# Binder design log: an antibody against a DUF6129 domain-containing protein

The target is a DUF6129 domain-containing protein from Gammaproteobacteria, which may be shown here as a single domain.

Target sequence, numbered from its first residue: MIAQEELEQVASHVTTHGLSEQVITELKSKFPGKHFTWCMEDDIHTGKPVYQAEAFSIYVVNSKEHCSVLTNDLDSASGYVLAETVVD

Starting antibody, heavy and light variable domains, each numbered sequentially from its own first residue: VH: EVQLVESGPGLVQPSQSLSITCTVSGFPLAGYHVHWVRQSPGKGLEWLGVIDDDGDTDYNAAFISRLSITKDNSKSQVFFKMNSLQPNDTAVYYCDRSLVVHNAIAYWGQGTLVTVSA VL: DVLMTQSPLSLPVSLGDQASISCRSSQTVSFSPDIYFLEWYLQKPGQSPKLLIYKASTRFYGVPDRFSGSGSGTDFTLKISRVEAEDLGVYYCFQSYHYPLTFGGGTKLEIK

In silico complex, binder last:
């Protein structure tokens, strides 16, 4: 379960600090029990973001062990995919 | 464009160790899983193991006693080491990247042939 | 380990034929009843395998729509509606759910 307020805090953190290995580590520490994946947005070809900004988008997943499925349902979501947008 | 390039020794003598470096580009290595697969005429395609985005590894039990996978995210490199090679370890070795949040392997290196002399 | 059994081992065809390749897993490979972590690859001579289908029925980027995947439970099928010369090679199924991840033995699609 992901609360809308938590999603907004994650989005704000990424907006301020960008995406990097360090930022992923910080997010995992701030939101224990949630999984965070950093990827390029062109690797996501099914599903829609739950948050979209110029430099990144956020998707959510429902996860079991080492397998995940993209969802738009925050109530069933257990993790984030932070997708980096490549611009010219 | 996603690229993975294996660099290995080509020829290995029996009982020696194999080291292969996989250099990746077009994606942030820290965010993705990288798998190792080999292909031989006698055994076909065999999954050897994976290093995940967090650096945790899972190995095929058949290889776990002699296999080590590590990485350096800052260099965009994954390192494969296998000890005690024998002639039946002769194969093409691939480093591979899965889809996001899936273990479905989507991008393959060109592979590097490793021959263990008889 | 999940055993992946393909049939046939060799499938001779004429260009323009429909082709059908079967894969059976020794265990279910599903996250949920509608989601199967089952992939299909084509390997052409001298090349690395290339992903065609993932999650049993979803075509990967750039894969022509003459390729389709189907199946449920432990039985899966790859169909090619009209075989072209570029489709020749060895097809592998793969399960991406249970460690160790495992491949089928391959099906060679060749001109008869």
């Amino acid at each position: 379960m992901i609360a809308q307020e938590e999603l907004e805090q994650v989005a704000s953190h990424v907006t301020t600090h960008g995406l990097s290995e360090q930022v992923i580590t910080e997010l995992k520490s701030k939101f224990p029990g949630k999984h965070f994946t950093w990827c390029m947005e062109d690797d996501i070809h099914t599903g829609k973001p739950v948050y979209q900004a110029e430099a990144f988008s956020i998707y959510v997943v429902n996860s079991k062990e080492h397998c995940s499925v993209l969802t738009n349902d925050l109530d069933s979501a257990s993790g984030y995919v932070l997708a980096e947008t490549v611009v010219d | 464009e996603v690229q993975l390039v294996e660099s290995g020794p080509g020829l290995v003598q029996p009982s020696q160790s194999l080291s292969i470096t996989c250099t990746v580009s077009g994606f942030p290595l820290a965010g993705y899983h990288v798998h190792w697969v080999r292909q031989s005429p006698g055994k076909g395609l065999e999954w050897l193991g994976v290093i995940d985005d967090d650096g945790d590894t899972d190995y095929n039990a058949a290889f776990i006693s002699r296999l080590s996978i590590t990485k350096d995210n800052s260099k965009s490199q994954v390192f494969f080491k296998m000890n005690s090679l024998q002639p039946n370890d002769t194969a093409v070795y691939y480093c591979d990247r899965s889809l996001v949040v899936h273990n479905a392997i989507a991008y393959w290196g060109q592979g590097t042939l490793v021959t263990v002399s008889a | 380990d999940v055993l992946m059994t393909q049939s046939p081992l060799s499938l001779p065809v004429s260009l323009g034929d429909q082709a059908s390749i079967s894969c059976r897993s020794s265990q279910t490979v599903s996250f949920s009843p509608d989601i199967y972590f089952l992939e299909w690859y084509l390997q052409k001579p001298g090349q690395s395998p290339k992903l065609l289908i993932y999650k049993a029925s979803t075509r990967f980027y750039g894969v022509p729509d003459r390729f389709s995947g189907s199946g449920s439970g432990t039985d899966f099928t790859l169909k090619i509606s009209r075989v072209e010369a570029e489709d020749l090679g060895v097809y592998y199924c793969f399960q991406s759910y249970h460690y160790p991840l495992t491949f089928g033995g391959g099906t060679k699609l060749e001109i008869k």

All structures here, and every change in binding, were computed rather than measured.

## 1. Heavy D54->Y + light F60->Y + light Y99->F

Trial 1 made three edits to the starting design, the first incumbent: heavy D54->Y in CDR-H2, light F60->Y in CDR-L2 and light Y99->F in CDR-L3. Predicted binding was improved, and all three were carried forward. Heavy D54 had formed a salt bridge with target K28. Y54 gave that up, but packed against K28 and H35 and its side chain hydrogen-bonded to the backbone of F36. Light residue 60 grazed target H45 before and after, and light residue 99 stayed packed on H66. Heavy N103, itself unedited, gained a hydrogen bond to the backbone of H66. The larger aromatic side chain at heavy 54 may have helped by covering more surface, but the edits came together and none can be credited alone.

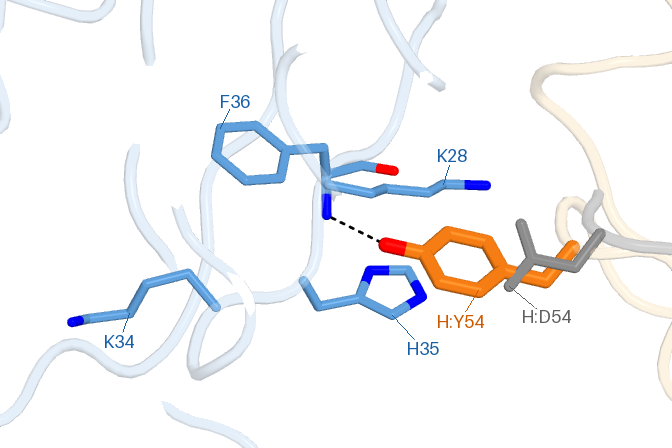
Close-up of heavy D54->Y with target K28, K34, H35 and F36; the old side chain is gray, the new one orange and the target's residues blue. Here and below, any dashes link polar atoms that lie close in one sampled model; the text follows the consensus of the predictions, so the two can differ.

## 2. Light Y97->L

Trial 2 made a single edit in CDR-L3, light Y97->L. The new design was predicted to bind worse, so the incumbent stood. Y97 had packed against target E65 and C67; L97 kept only C67. The loss spread to light F31 in CDR-L1, which no longer packed on N62 or S63 and lost the hydrogen bond from its backbone to K64. Leucine is smaller than tyrosine and lacks its aromatic ring and hydroxyl, which probably left this part of the light chain less well supported.

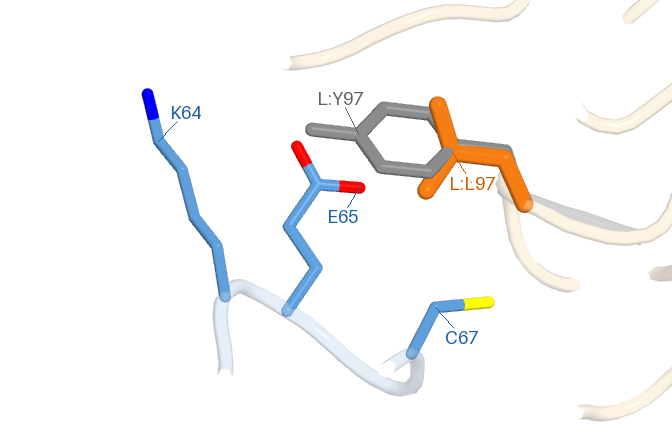
Close-up of light Y97->L with target K64, E65 and C67.

## 3. Heavy A30->R + heavy Y32->L + light Y60->L

Trial 3 combined two CDR-H1 edits, heavy A30->R and heavy Y32->L, with light Y60->L in CDR-L2. Predicted binding was reduced, and none of the edits was kept. Heavy Y32 had packed on target C39 and D43, with hydrogen bonds to D43 and to the backbone of M40. L32 merely brushed D43, and having no hydroxyl, it could not replace those bonds, which is a likely part of the loss. R30 still packed on E21 and W38, as A30 had, while L60 touched H45 as lightly as Y60. Nearby, heavy P28 lost W38 and heavy N73 lost its packing and hydrogen bond with E21. The separate shares of the three edits remain unknown.

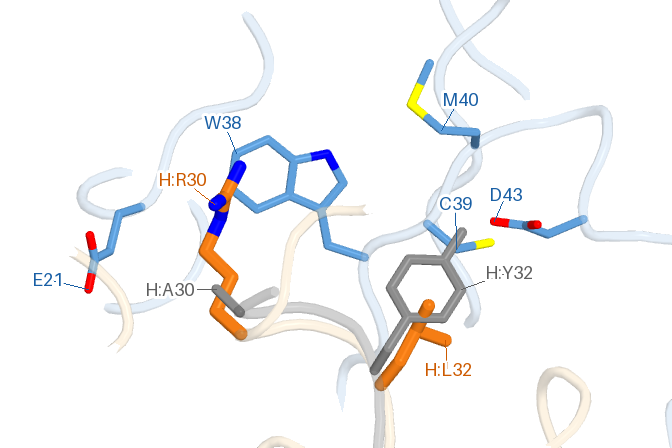
Close-up of heavy Y32->L and heavy A30->R with target E21, W38, C39, M40 and D43.

## 4. Heavy D52->N

Trial 4 tested heavy D52->N, alone, in CDR-H2. Predicted binding was essentially unchanged, and the incumbent kept D52. Neither the aspartate nor the asparagine had a lasting contact with the target. The edit removed a negative charge while barely altering the side chain's size, and at a spot this far from direct contact, that swap would be expected to matter little.

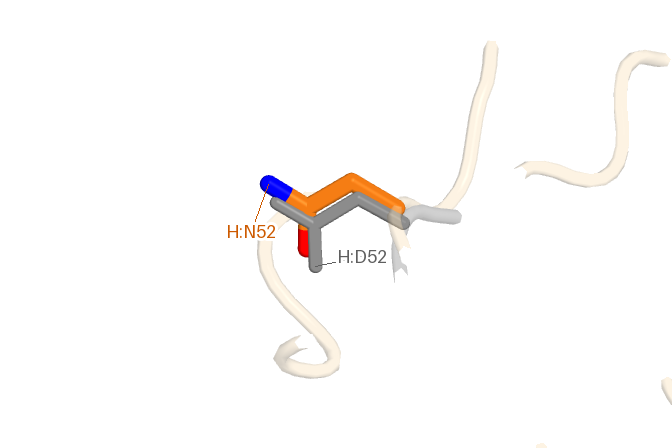
Close-up of heavy D52->N, with no target residue near enough to be drawn.

## 5. Heavy Y54->N + light F31->Y

Trial 5 paired heavy Y54->N in CDR-H2 with light F31->Y in CDR-L1. The pair was predicted to bind worse than the incumbent and was dropped. Heavy Y54 lost its packing on target K28 and H35 and its bond to the F36 backbone; N54 offered one hydrogen bond to K28 instead. Light F31 had packed across N62, S63, K64, C67 and V69, with a backbone hydrogen bond to K64, whereas Y31 packed only on K64. One reading is that the added hydroxyl suited this largely nonpolar contact poorly, though the smaller N54 may have cost just as much.

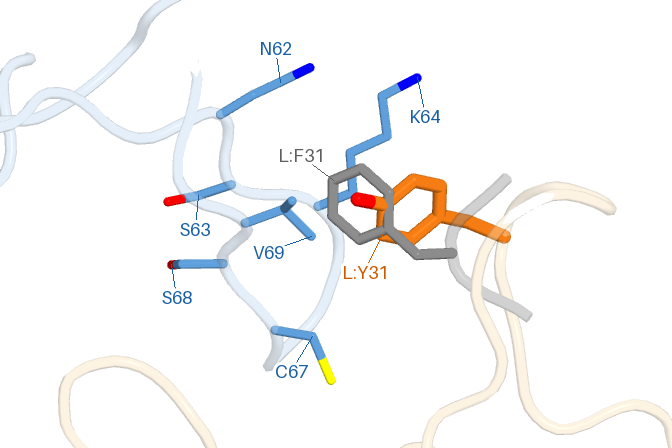
Close-up of light F31->Y with target N62, S63, K64, C67, S68 and V69.

## 6. Heavy D53->N + heavy Y54->I

Trial 6 changed two neighbors in CDR-H2, heavy D53->N and heavy Y54->I. Predicted binding was reduced, leaving the incumbent in place. D53 had only skimmed target H35, F36 and T37, and N53 did much the same with F36 and T37. The larger change was next door: Y54 had packed on K28 and H35 and bonded to the F36 backbone, while I54 just grazed K28. Isoleucine is nonpolar but has neither ring nor hydroxyl, so it probably could not stand in for tyrosine. This trial alone could not separate the two edits.

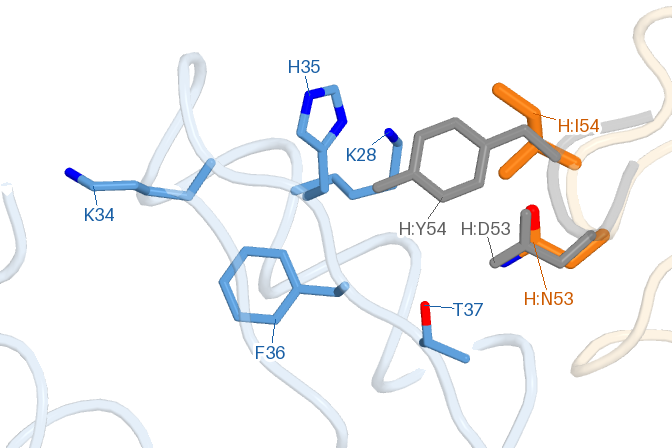
Close-up of heavy Y54->I and heavy D53->N with target K28, K34, H35, F36 and T37.

## 7. Light Y60->R + light Y61->F

Trial 7 edited adjacent CDR-L2 residues, light Y60->R and light Y61->F. The result was predicted to bind about as well as the incumbent, which was retained. Both tyrosines had made only glancing contact with target H45, and neither replacement held a steady contact. With so little at stake in the modelled contacts, even the added positive charge of R60 apparently made no clear difference.

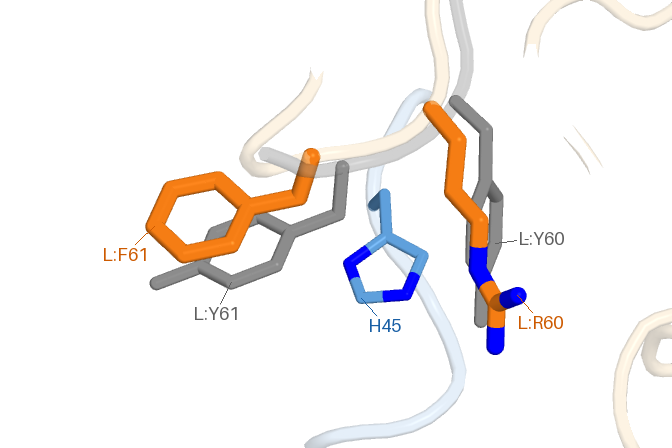
Close-up of light Y60->R and light Y61->F with target H45.

## 8. Heavy G31->A + light H98->N

Trial 8 joined heavy G31->A in CDR-H1 to light H98->N in CDR-L3. Predicted binding was strongly reduced, and the incumbent stood. Heavy G31 had lightly touched target T37 and W38; A31 packed properly on W38. Yet its neighbors lost ground: P28 came away from M40, A30 from W38 and Y32 from D43. Light H98 had only skimmed E65, and N98 had no steady contact. The extra bulk of alanine may have disturbed a close fit around W38, but the light-chain edit cannot be ruled out as a contributor.

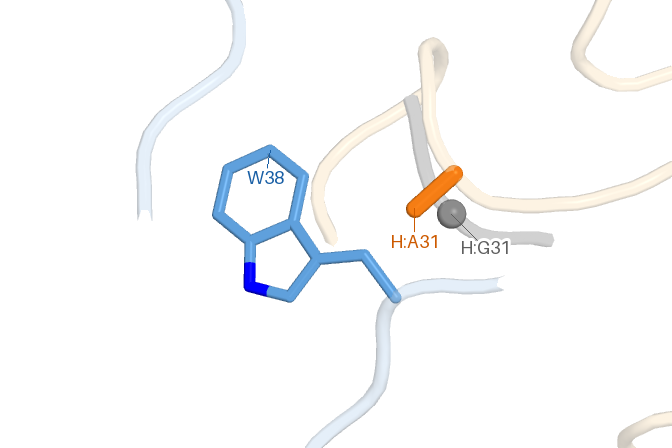
Close-up of heavy G31->A with target W38.

## 9. Heavy D53->N

Trial 9 made heavy D53->N by itself, with Y54 left intact. Predicted binding was improved, and N53 joined the incumbent. D53 had made only passing contact with target H35, F36 and T37, whereas the N53 side chain hydrogen-bonded to the backbone of F36. The swap keeps the side chain's size while removing its negative charge, and a neutral polar group seems to suit this stretch of backbone better. Set beside trial 6, where the same edit came with Y54->I and the outcome was worse, this result points to the loss of Y54 as the harmful part of that pair.

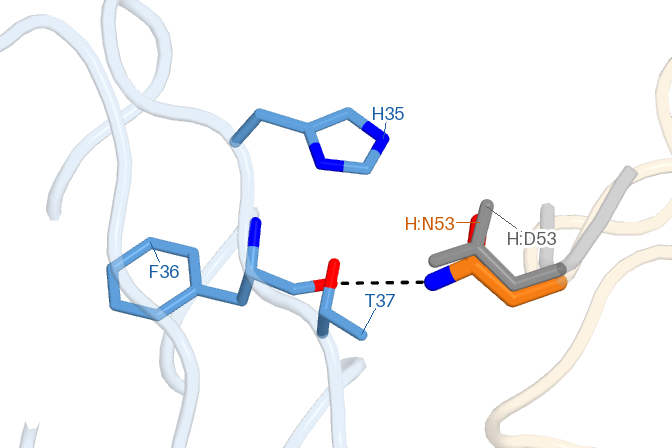
Close-up of heavy D53->N with target H35, F36 and T37.

## 10. Heavy P28->V + heavy Y54->D

Trial 10 combined heavy P28->V in CDR-H1 with heavy Y54->D in CDR-H2. It was predicted to bind much worse, so neither edit was kept. P28 had packed on target W38 and M40; V28 held only W38. D54 regained the salt bridge with K28 but lost the packing on K28 and H35 and the bond to the F36 backbone. The opposite charge apparently did not make up for the missing aromatic surface, although the change at P28 may also have contributed.

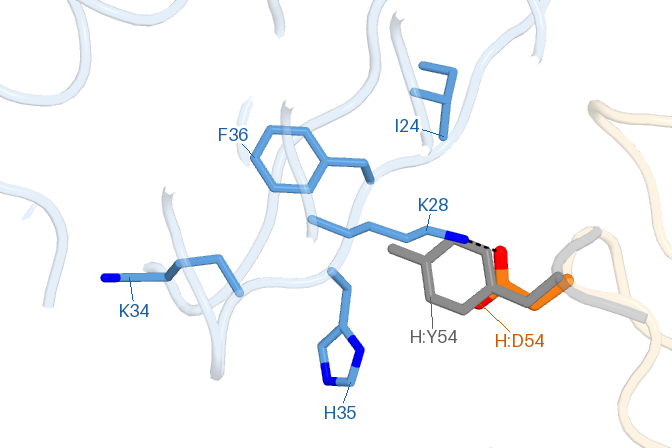
Close-up of heavy Y54->D with target I24, K28, K34, H35 and F36.

## 11. Heavy N103->P + heavy A104->G

Trial 11 edited two neighbors in CDR-H3, heavy N103->P and heavy A104->G. Predicted binding was improved, and both entered the incumbent. N103 had hydrogen-bonded to the backbone of target H66; P103 packed on H45 instead. Residue 104 had no steady contact in either form. The rest of the loop shifted: L99 took over the packing on C39 and D43 from V100, which moved to T37. Nonpolar proline may favor packing on H45 over a polar contact, but the data do not say which edit drove the gain.

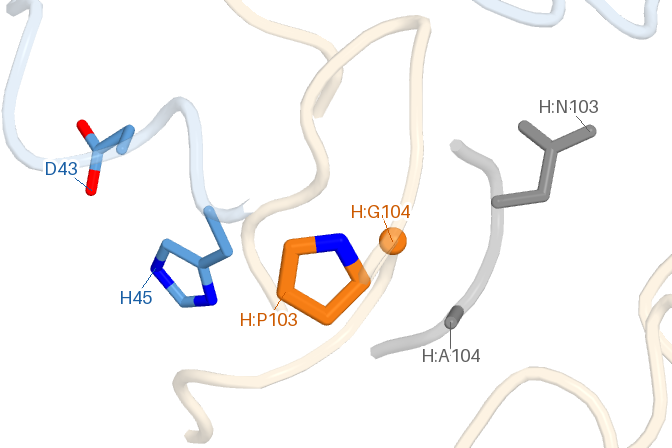
Close-up of heavy N103->P and heavy A104->G with target D43 and H45, the old binder laid onto the new pose.

## 12. Light Y60->N + light Y97->R

Trial 12 paired light Y60->N in CDR-L2 with light Y97->R in CDR-L3. Predicted binding was reduced, and the incumbent remained. By now Y60 packed on target H45, and N60 lost that contact. R97 formed a salt bridge with E65 and kept the hydrogen bond from its backbone to H66, but no longer packed on C67. In CDR-H3, V100 went back to C39 and D43, displacing L99, and V101 gained V69. The new charge pairing probably did not repay the lost aromatic packing, though N60 may share the blame.

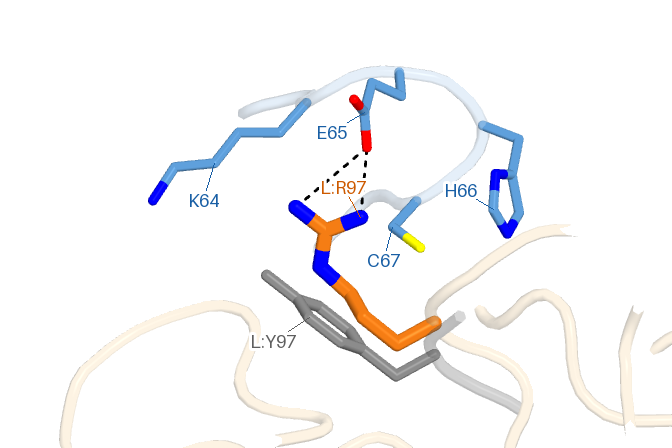
Close-up of light Y97->R with target K64, E65, H66 and C67.

## 13. Heavy Y54->D + light F99->L

Trial 13 brought heavy Y54->D together with light F99->L in CDR-L3. The design was predicted to bind worse than the incumbent and was set aside. As before, D54 exchanged its packing on target K28 and H35, and the bond to the F36 backbone, for a salt bridge with K28. L99 still packed on H66, as F99 had. The visible losses therefore lie at heavy 54, where a small acid covers less than tyrosine, but a subtler cost from losing the ring at light 99 remains possible.

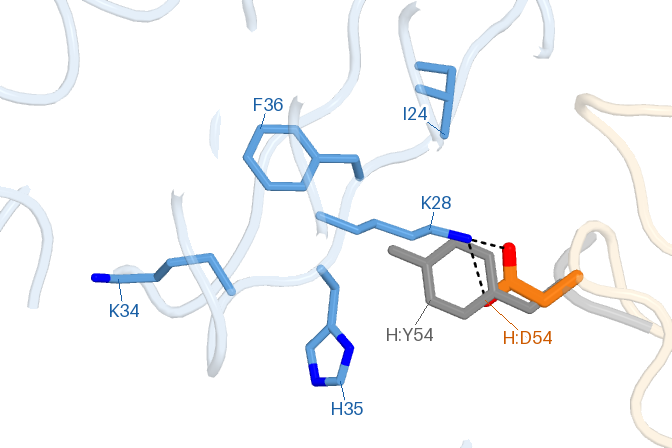
Close-up of heavy Y54->D with target I24, K28, K34, H35 and F36.

## 14. Light Y54->H + light H98->Y + light F99->S

Trial 14 made three light-chain edits: Y54->H in the framework, with H98->Y and F99->S in CDR-L3. Predicted binding was reduced, and the incumbent was unchanged. Light Y54 had brushed target H45 and T46, and H54 held neither steadily. Y98 made only passing contact, as H98 had. F99 had packed on H66, while S99 made no steady contact; serine is small and polar, so it probably could not fill the phenylalanine's place. Light Y97 also lost its backbone hydrogen bond to H66, and heavy P103 its packing on H45. The three effects cannot be separated.

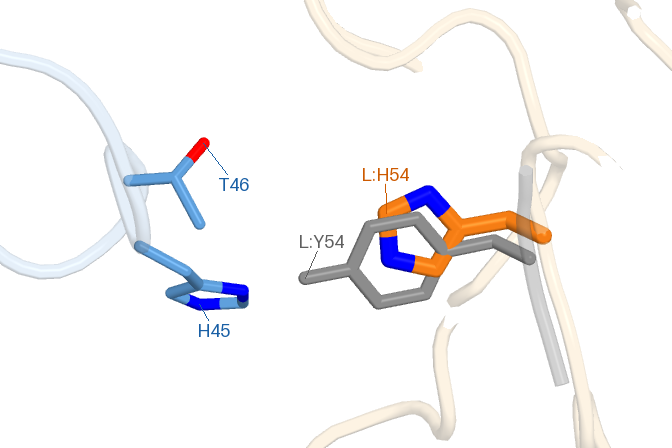
Close-up of light Y54->H with target H45 and T46.

## 15. Heavy V101->Y + light F31->E + light Y60->H

Trial 15 combined heavy V101->Y in CDR-H3, light F31->E in CDR-L1 and light Y60->H in CDR-L2. Predicted binding was strongly reduced, so the incumbent stood. V101 had packed on target S68 and L70; Y101 kept L70 but reached to I44 and H45. E31 formed a salt bridge with K64, yet lost N62, S63, C67, V69 and the backbone bond to K64. H60 lost H45. Several new contacts appeared, including heavy P103 on C67, while heavy L99 left C39 and D43. A charged side chain is a poor replacement for phenylalanine on a broad packing surface, which may explain part of the drop.

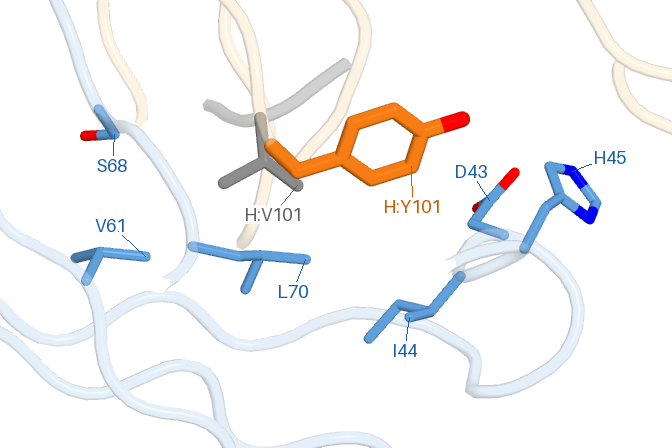
Close-up of heavy V101->Y with target D43, I44, H45, V61, S68 and L70.

## 16. Heavy P103->L + light F31->S

Trial 16 paired heavy P103->L in CDR-H3 with light F31->S in CDR-L1. This design was predicted to bind much worse, and the incumbent was kept. L103 packed on target H66 rather than H45. S31 barely reached K64, losing the wide packing of F31 and its backbone hydrogen bond. Heavy Y54 also lost H35, and light F37 lost V69. Serine's small size probably left much of the F31 site uncovered, but the leucine may have added to the damage.

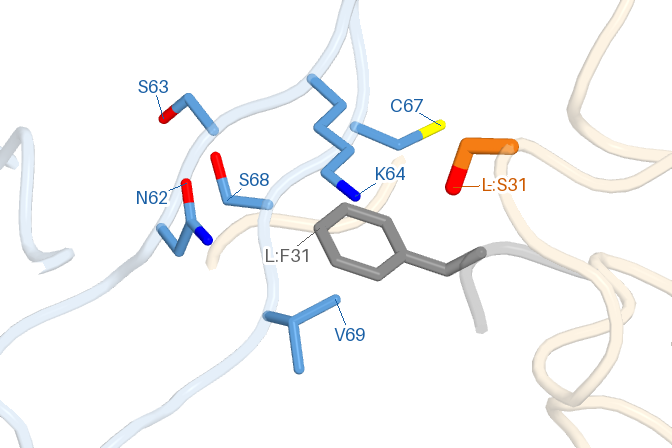
Close-up of light F31->S with target N62, S63, K64, C67, S68 and V69.

## 17. Heavy G31->E + light F37->P + light F99->P

Trial 17 joined heavy G31->E in CDR-H1 to light F37->P in CDR-L1 and light F99->P in CDR-L3. Predicted binding was strongly reduced, and the incumbent stood. G31 had lightly touched target T37 and W38, F37 had packed on C67 and V69, and F99 on H66. The model could not place any of the three replacements reliably, so their new contacts cannot be read. Losing two aromatic rings, and adding a charge where glycine had sat, could each have contributed.

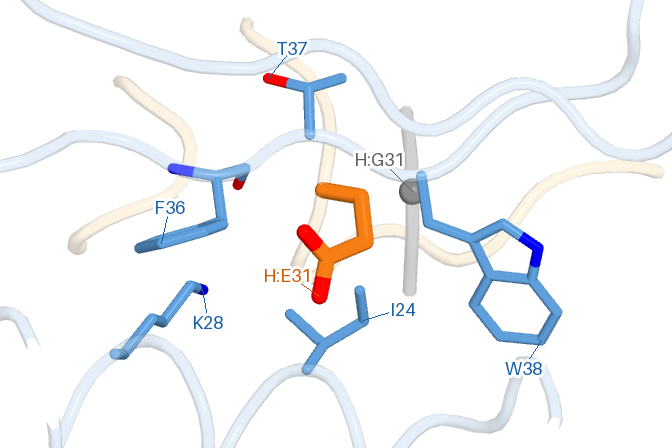
Close-up of heavy G31->E with target I24, K28, F36, T37 and W38.

## The overall best design

The best design was the one from trial 11. It carries heavy D53->N + D54->Y + N103->P + A104->G and light F60->Y + Y99->F, and is predicted to bind far better than the starting antibody.

Final antibody, heavy and light variable domains: VH: EVQLVESGPGLVQPSQSLSITCTVSGFPLAGYHVHWVRQSPGKGLEWLGVIDNYGDTDYNAAFISRLSITKDNSKSQVFFKMNSLQPNDTAVYYCDRSLVVHPGIAYWGQGTLVTVSA VL: DVLMTQSPLSLPVSLGDQASISCRSSQTVSFSPDIYFLEWYLQKPGQSPKLLIYKASTRYYGVPDRFSGSGSGTDFTLKISRVEAEDLGVYYCFQSYHFPLTFGGGTKLEIK

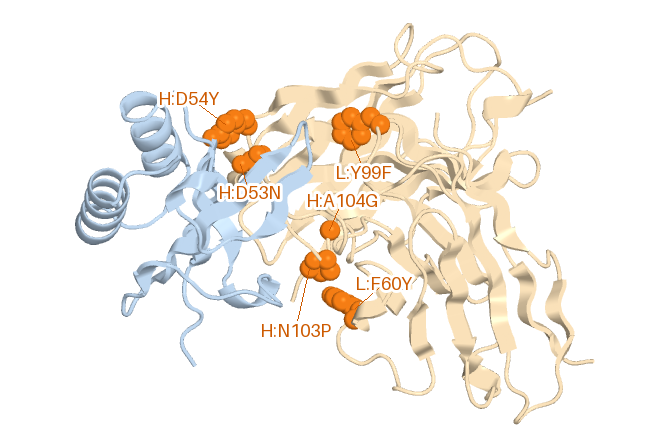
The whole final complex, with the target pale blue, the binder pale orange and the side chains that differ from the start shown as orange spheres.

## What this target wants from a binder

The predictions favor aromatic packing backed by a few well-placed polar contacts. At heavy 54, facing target K28, H35 and F36, tyrosine is the best supported choice. Asparagine, isoleucine and aspartate all accompanied worse predictions, and trials 6 and 9 together isolate the isoleucine as harmful. Next to it, heavy 53 favors neutral, polar asparagine, an edit that helped by itself.

In CDR-H1, the predictions favor keeping P28, G31 and Y32 around W38, M40 and D43. Every change there came with a worse result, though always alongside other edits. In CDR-H3, proline at 103 with glycine at 104 is favored as a pair, and leucine at 103 or tyrosine at 101 looks risky.

On the light chain, F31 covers N62 to K64, C67 and V69. Tyrosine, glutamate and serine all lost most of that packing, in designs that carried other edits too. Y97 should stay aromatic: leucine alone was enough to reduce predicted binding. Phenylalanine at 99, against H66, is favored over leucine, serine or proline, with the same doubt about companion edits. Light 60 and 61 look more forgiving, since arginine and phenylalanine there changed nothing clear.

Above all, avoid giving up broad packing for a single salt bridge. Aspartate at heavy 54, arginine at light 97 and glutamate at light 31 each gained a charge pair, and each time the design was predicted to bind worse.